Side-chain substitutions in a minibinder against a DUF2188 protein

The target is a DUF2188 domain-containing protein from Hyphomicrobiales.

Target sequence: MGKAYYDVIGSDDNWGIRHDDDPIGEYASKEAAFEAACAAASNAIKFGHEVRITVPGQDGSGNALGTASN

Starting binder sequence: SLERQADRLTNFGMRKAIRILLRLVRMGKYMSSQIEVILRPVDENGVPPLNIDIGADASKEIKKLVKRLVKEAQKEIDEYAEELAAEDAN

The predicted pose of the binder on its target:
């Protein structure tokens, strides 16, 4: 049984969401990326998918989206 | 229409859940590990049950707080559902 995964990734002021190995969106904060992931999850839930969203801890993520921060 | 009221209730419930989760994300100082959120499909009653899992290493105190916040949000969702029903009756 597959689940829909939305992983918040990034650091500093360059955040995004990884969904099925594809990054979607660019956000200035972890909170903004998380809010966007929840909005996407709402649509997936309407189609009967179970959704898992992960958000890194205070010092957990060093992964950037591969874009330089401003 | 009844479909629009169901959508409004679902969106209202999701907004409440999101506010709780954003608060927990901002409180990430209490945890070194990630926060995991599991959202489940809407059941036959039309309102999604809130399931929030904040990681295996979260403290007992944080887990209690999350359960309390989810319960309070569900109560607000139920009250909103009653308000929508009352509007339809008038």

None of these binders has been made or tested, so every structure and binding outcome is a computed prediction.

The first trial makes the binder substitution I35V, in the first strand. The starting design, our initial baseline, has no reliable placement on the target, so Ile35 has no contacts to report. Would the variant bind better or worse? Neither; it is predicted to bind about the same. Its placement is still uncertain, and Ile35 stays.

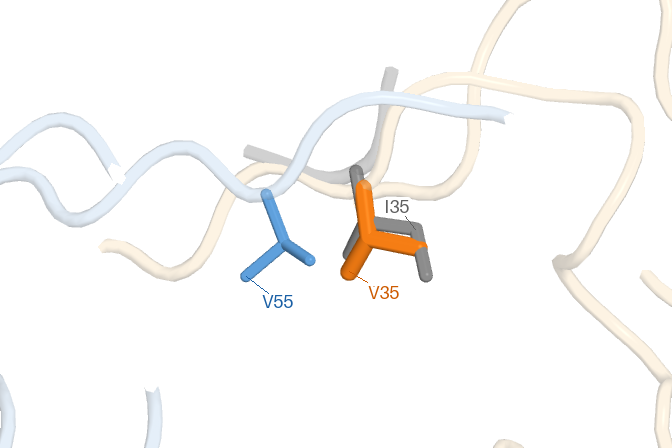
I35V beside target Val55, with the old side chain in gray, the new one in orange and the target in blue. These views use one predicted model apiece and draw its polar contacts as dashes; the text goes by what most predictions agree on, which may be fewer bonds.

Binder Leu21, in the first helix, likewise has no dependable contacts. Would L21V tighten or loosen the grip on the target? Tighten it greatly, by prediction. The binder now takes up a definite position, with Val21 against target Phe34. The shorter side chain may let the helix settle over that aromatic ring. L21V enters the baseline.

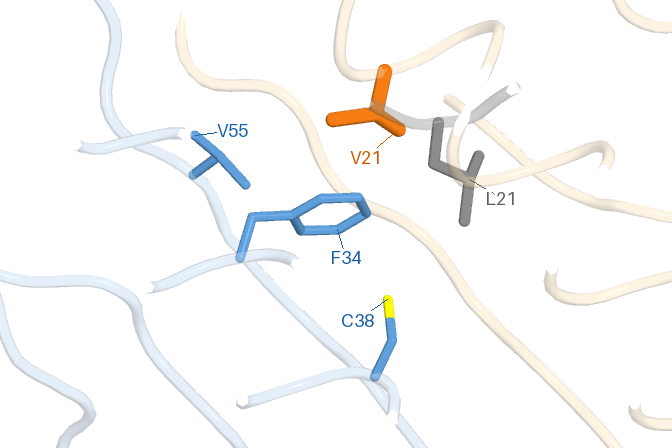
L21V with target Phe34, Cys38 and Val55.

In the binder's first strand, Ile38 rests against target Glu50. Should we expect I38S to boost binding? No, expect a decline. Ser38 only grazes target Val51 and Arg52, and binder Arg40 loses its salt bridge to target Glu50. Serine probably offers too little surface to cover the neighboring target strand.

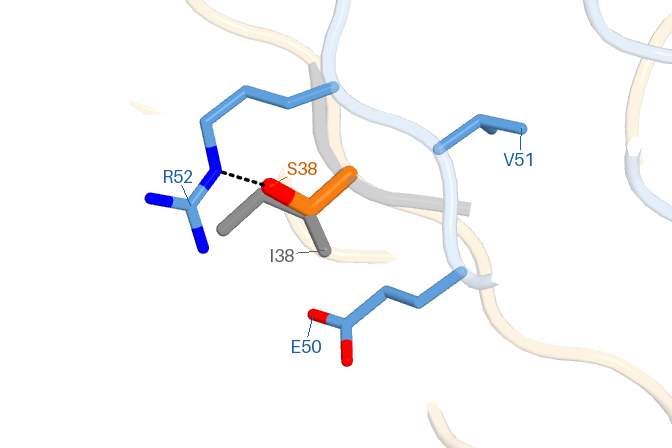
I38S with target Glu50, Val51 and Arg52.

I38K replaces the same isoleucine next to target Glu50. Is this variant a weaker or stronger partner? Apparently neither, as modelled. Lys38 lies against target Arg52, and binder Leu39 gains contact with target Val51. Lysine's long carbon chain may supply the packing that serine cannot. The baseline keeps Ile38.

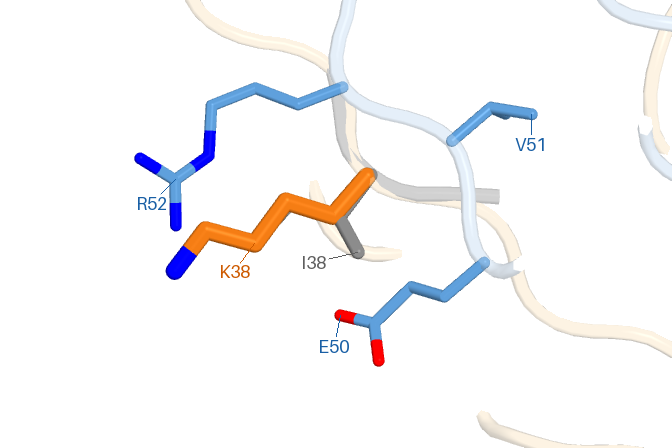
I38K with target Glu50, Val51 and Arg52.

Binder Pro48 sits in a loop and makes no lasting contact with the target. Does P48L leave affinity unchanged? No, predicted affinity rises sharply. Leu48 has no consistent target partner either, although binder Met14 now meets target Ile53. The local contacts do not explain the gain; replacing a rigid proline may act indirectly, through the binder's shape. P48L is carried forward.

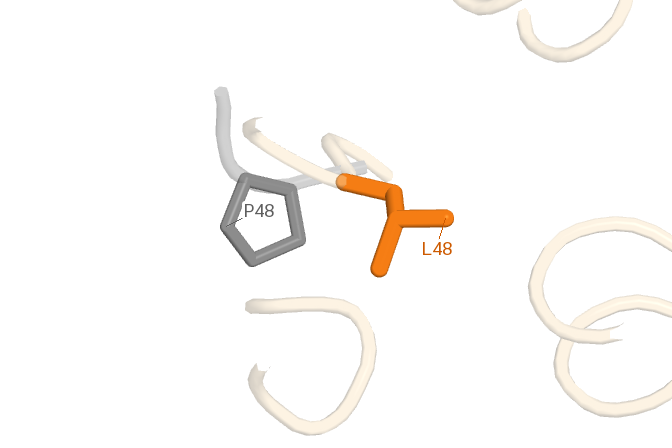
P48L, with no target residue near enough to draw.

Leu39, in the binder's first strand, touches target Ile45 and shares a backbone hydrogen bond with target Val51. Is L39N a gain-of-affinity substitution? No, it greatly reduces predicted affinity. Asn39 keeps both interactions, and binder Val37 reaches target Phe34, but binder Met14 parts from target Ile53. A polar amide is probably a poor match for the oily Ile45 side chain.

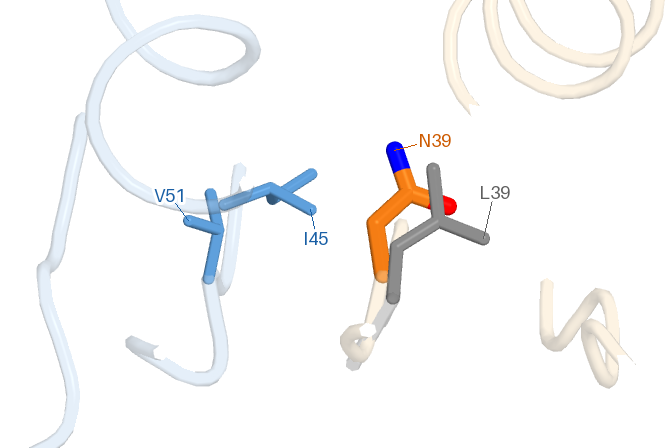
L39N with target Ile45 and Val51.

The next trial pairs I18V with L39H. In the binder's first helix, Ile18 touches target Phe34 and Cys38, while binder Leu39 meets target Ile45 and Val51. Would this variant bind better or worse than the baseline? Far worse, the prediction says. Both new residues retain those partners, but binder Met14 loses target Ile53 and binder Pro41 loses target Ile45. The asparagine result casts suspicion on polar His39, though the two substitutions cannot be separated.

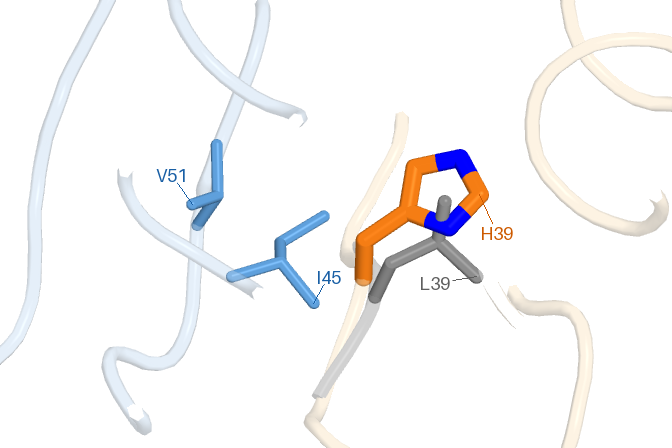
L39H with target Ile45 and Val51.

In the baseline, binder Ile35 forms a backbone hydrogen bond with target Val55. Would I35S tighten or loosen the grip? Loosen it considerably, as computed. The bond survives and binder Glu36 gains contact with target Thr54, but binder Arg40 approaches the similarly charged target Arg52, and binder Met14 leaves target Ile53. A branched, nonpolar side chain may steady this strand, which would fit the neutral valine result, although that comes from a poorly placed binder.

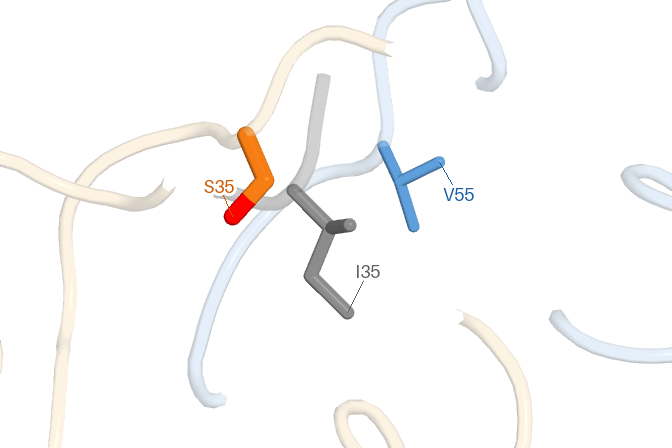
I35S with target Val55.

I18K and R40G come together. Binder Ile18 lies on target Phe34 and Cys38, while binder Arg40, in a loop, touches target Glu50 and forms a salt bridge with it. Should we expect the pair to boost binding? Yes, a boost is predicted.

Lys18 preserves the packing and adds a salt bridge to target Glu35, whereas Gly40 merely brushes target Ile45, His49 and Glu50. Binder Thr10 gains target Ser42 and Lys46, and binder Asn11 hydrogen-bonds to that lysine. Packing is lost between binder Glu36 and target Arg52, and between binder Pro41 and target Ile45. Lysine plausibly suits a nonpolar patch with an acidic rim, but neither substitution can take the credit alone. Both join the baseline.

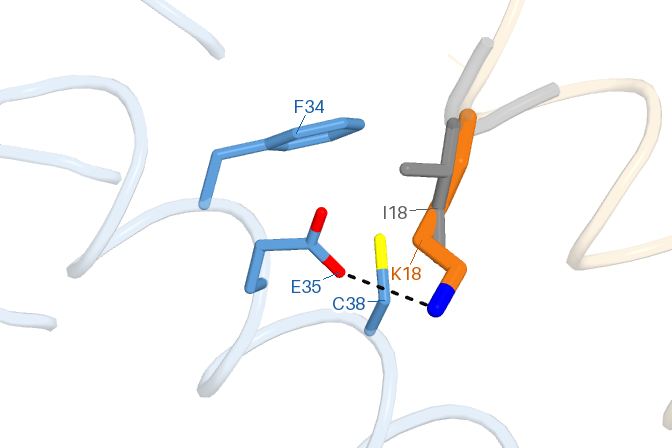
I18K with target Phe34, Glu35 and Cys38.

Pro41, in a binder loop, nestles against target Gly48, His49 and Glu50. Is the P41Y variant a weaker or stronger partner? Much weaker, it appears from the prediction. Tyr41 keeps the first two contacts but loses Glu50. Binder Glu36 regains packing with target Arg52, while binder Thr10 and Asn11 both let go of target Lys46. Compact, rigid proline may fit this turn of the target better than a bulky aromatic ring.

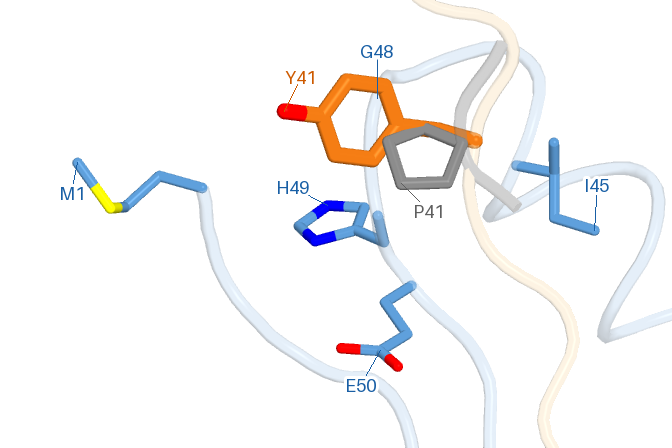
P41Y with target Met1, Ile45, Gly48, His49 and Glu50.

Asn11, in the binder's first helix, hydrogen-bonds to target Lys46. Does N11D leave affinity intact? Yes, predicted affinity holds. Asp11 makes a salt bridge instead, and packing appears between binder Lys18 and target Glu35, and between binder Glu36 and target Arg52. The cost of taking water away from the charges may offset their attraction. Asn11 stays.

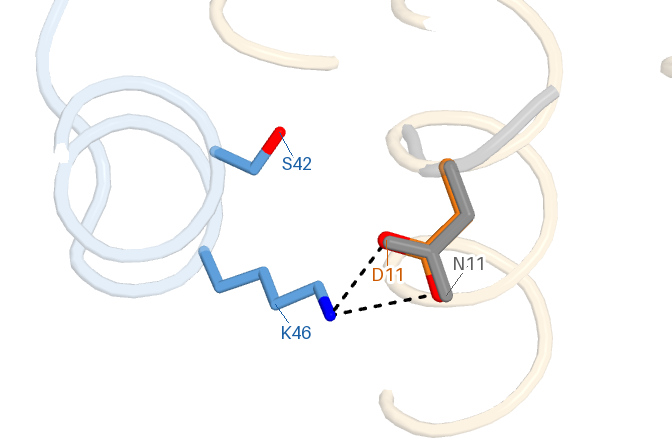
N11D with target Ser42 and Lys46.

Next door on the binder, Thr10 touches target Ser42, Ile45 and Lys46. Is T10I a gain-of-affinity substitution? No, computed affinity is essentially unchanged. Ile10 meets the same three residues, while binder Asn11 loses its hydrogen bond to target Lys46. Either branched side chain seems able to fill the space, and the baseline keeps threonine.

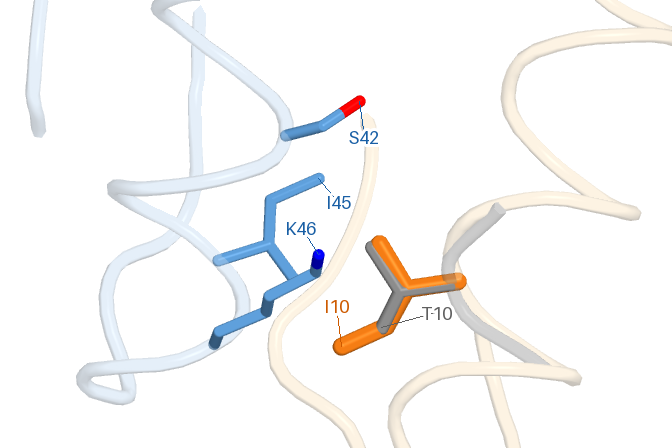
T10I with target Ser42, Ile45 and Lys46.

One helical turn earlier, binder Asp7 leans on target Lys46. Would the D7N variant bind better or worse than the baseline? Neither; the prediction is about the same. Asn7 maintains the contact, suggesting that the negative charge contributes little here. The substitution is not kept.

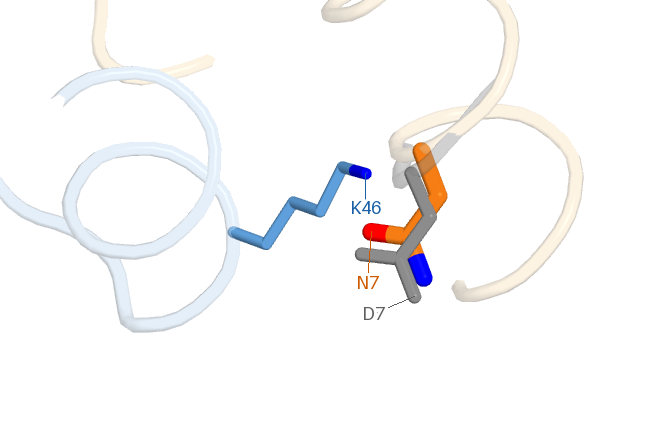
D7N with target Lys46.

Binder Leu22, in the first helix, touches target Glu31 and Phe34, and binder Gln34, in a loop, touches target Thr54. Would L22Y with Q34N tighten or loosen the grip? Likely neither, as modelled. Tyr22 stays on target Phe34 and trades Glu31 for a hydrogen bond to target Glu35, while Asn34 keeps target Thr54. Binder Thr10, Val25 and Glu36 lose contact with target Lys46, Glu31 and Thr54, respectively. Gains and losses may cancel, and the baseline stands.

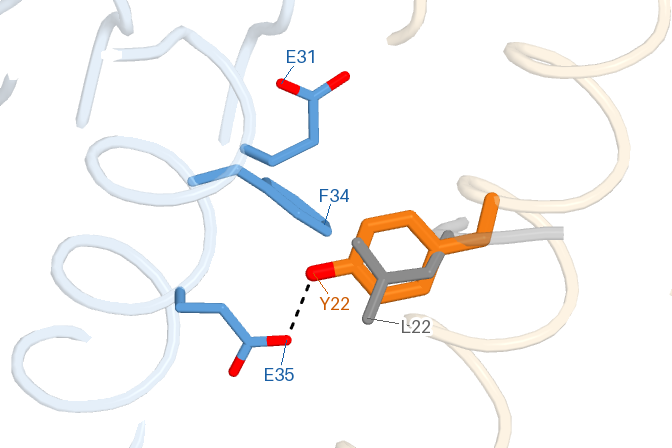
L22Y with target Glu31, Phe34 and Glu35.

L39I changes the binder leucine that lies against target Ile45 and bonds to the backbone of target Val51. Should we expect it to boost binding? No, expect no real change. Ile39 keeps both interactions; binder Glu36 picks up target Arg52, and binder Met14 loses target Ser42. Another hydrophobic side chain of the same size apparently serves equally well. Leu39 remains.

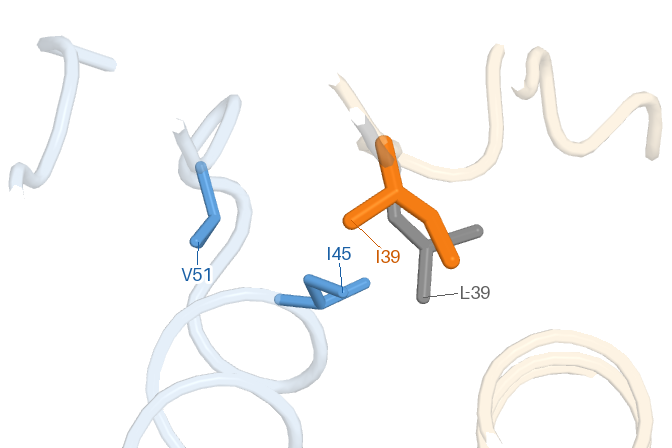
L39I with target Ile45 and Val51.

D7V and L22E both alter the binder's first helix, where Asp7 touches target Lys46 and Leu22 touches target Glu31 and Phe34. Is this variant a weaker or stronger partner? Weaker, by prediction. Val7 keeps its contact, but Glu22 gives up leucine's packing and sits near negatively charged target Glu35. Binder Thr10 and Asn11 lose target Lys46, and binder Val25 loses target Lys30. Repulsion and lost packing at Glu22 are plausible causes, although D7V may contribute.

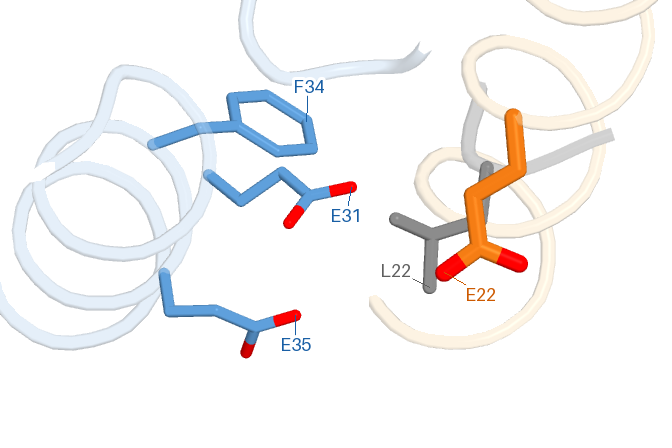
L22E with target Glu31, Phe34 and Glu35.

Met31, in a binder loop, shares a backbone hydrogen bond with target Gln58. Does M31V leave affinity intact? Yes, computed affinity is about the same. Val31 only skims target Gly57 and Gln58, so the bond between these loops probably adds little. The baseline retains methionine.

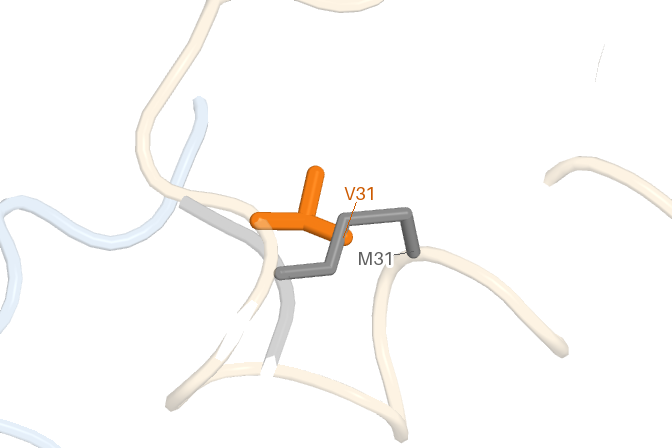
M31V, with no target residue near enough to draw.

L39Q again replaces binder Leu39, the partner of target Ile45 and Val51. Is it a gain-of-affinity substitution? No, it reduces predicted affinity. Gln39 retains the packing and the backbone bond, but binder Thr10 loses target Ser42 and Lys46, and binder Met14 also loses Ser42. As with asparagine and histidine, a polar group seems ill suited beside target Ile45.

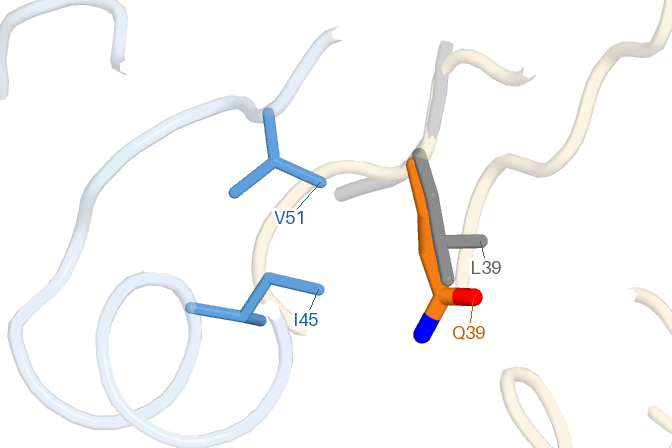
L39Q with target Ile45 and Val51.

The best design overall carries I18K, L21V, R40G and P48L. It is predicted to bind far better than the start, with a confidently modelled interface.

Final binder sequence: SLERQADRLTNFGMRKAKRIVLRLVRMGKYMSSQIEVILGPVDENGVLPLNIDIGADASKEIKKLVKRLVKEAQKEIDEYAEELAAEDAN

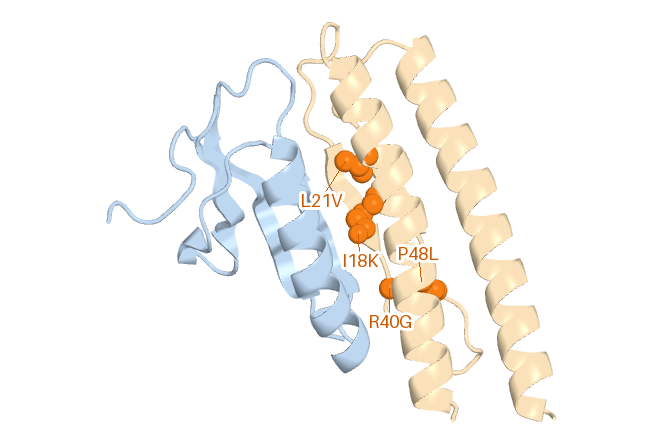
The final complex, with the target in pale blue, the binder in pale orange and side chains that differ from the start as orange spheres.

The predictions favor a binder that offers this target both a strand and a helix. On the strand, binder Ile35, Val37 and Leu39 pair through their backbones with target Val55, Ile53 and Val51. Their side chains can matter even when those bonds survive: binder position 39 favors leucine or isoleucine over polar residues, and position 35 favors isoleucine over serine. Binder position 38 accepts isoleucine or lysine but suffers with serine, and proline at 41 is much preferred to tyrosine.

On the helix, the predictions favor small, nonpolar Val21 against target Phe34, and Met14 reaching target Ile53, a contact that accompanies one large gain and disappears in several large losses. Lys18 beside target Glu35 is favored together with Gly40, and Leu48 appears to help indirectly. Binder positions 7, 10, 11 and 31 tolerate the single substitutions tried. An acidic side chain at binder position 22 is probably best avoided, since leucine or tyrosine there covers target Phe34 without bringing a negative charge close to target Glu35.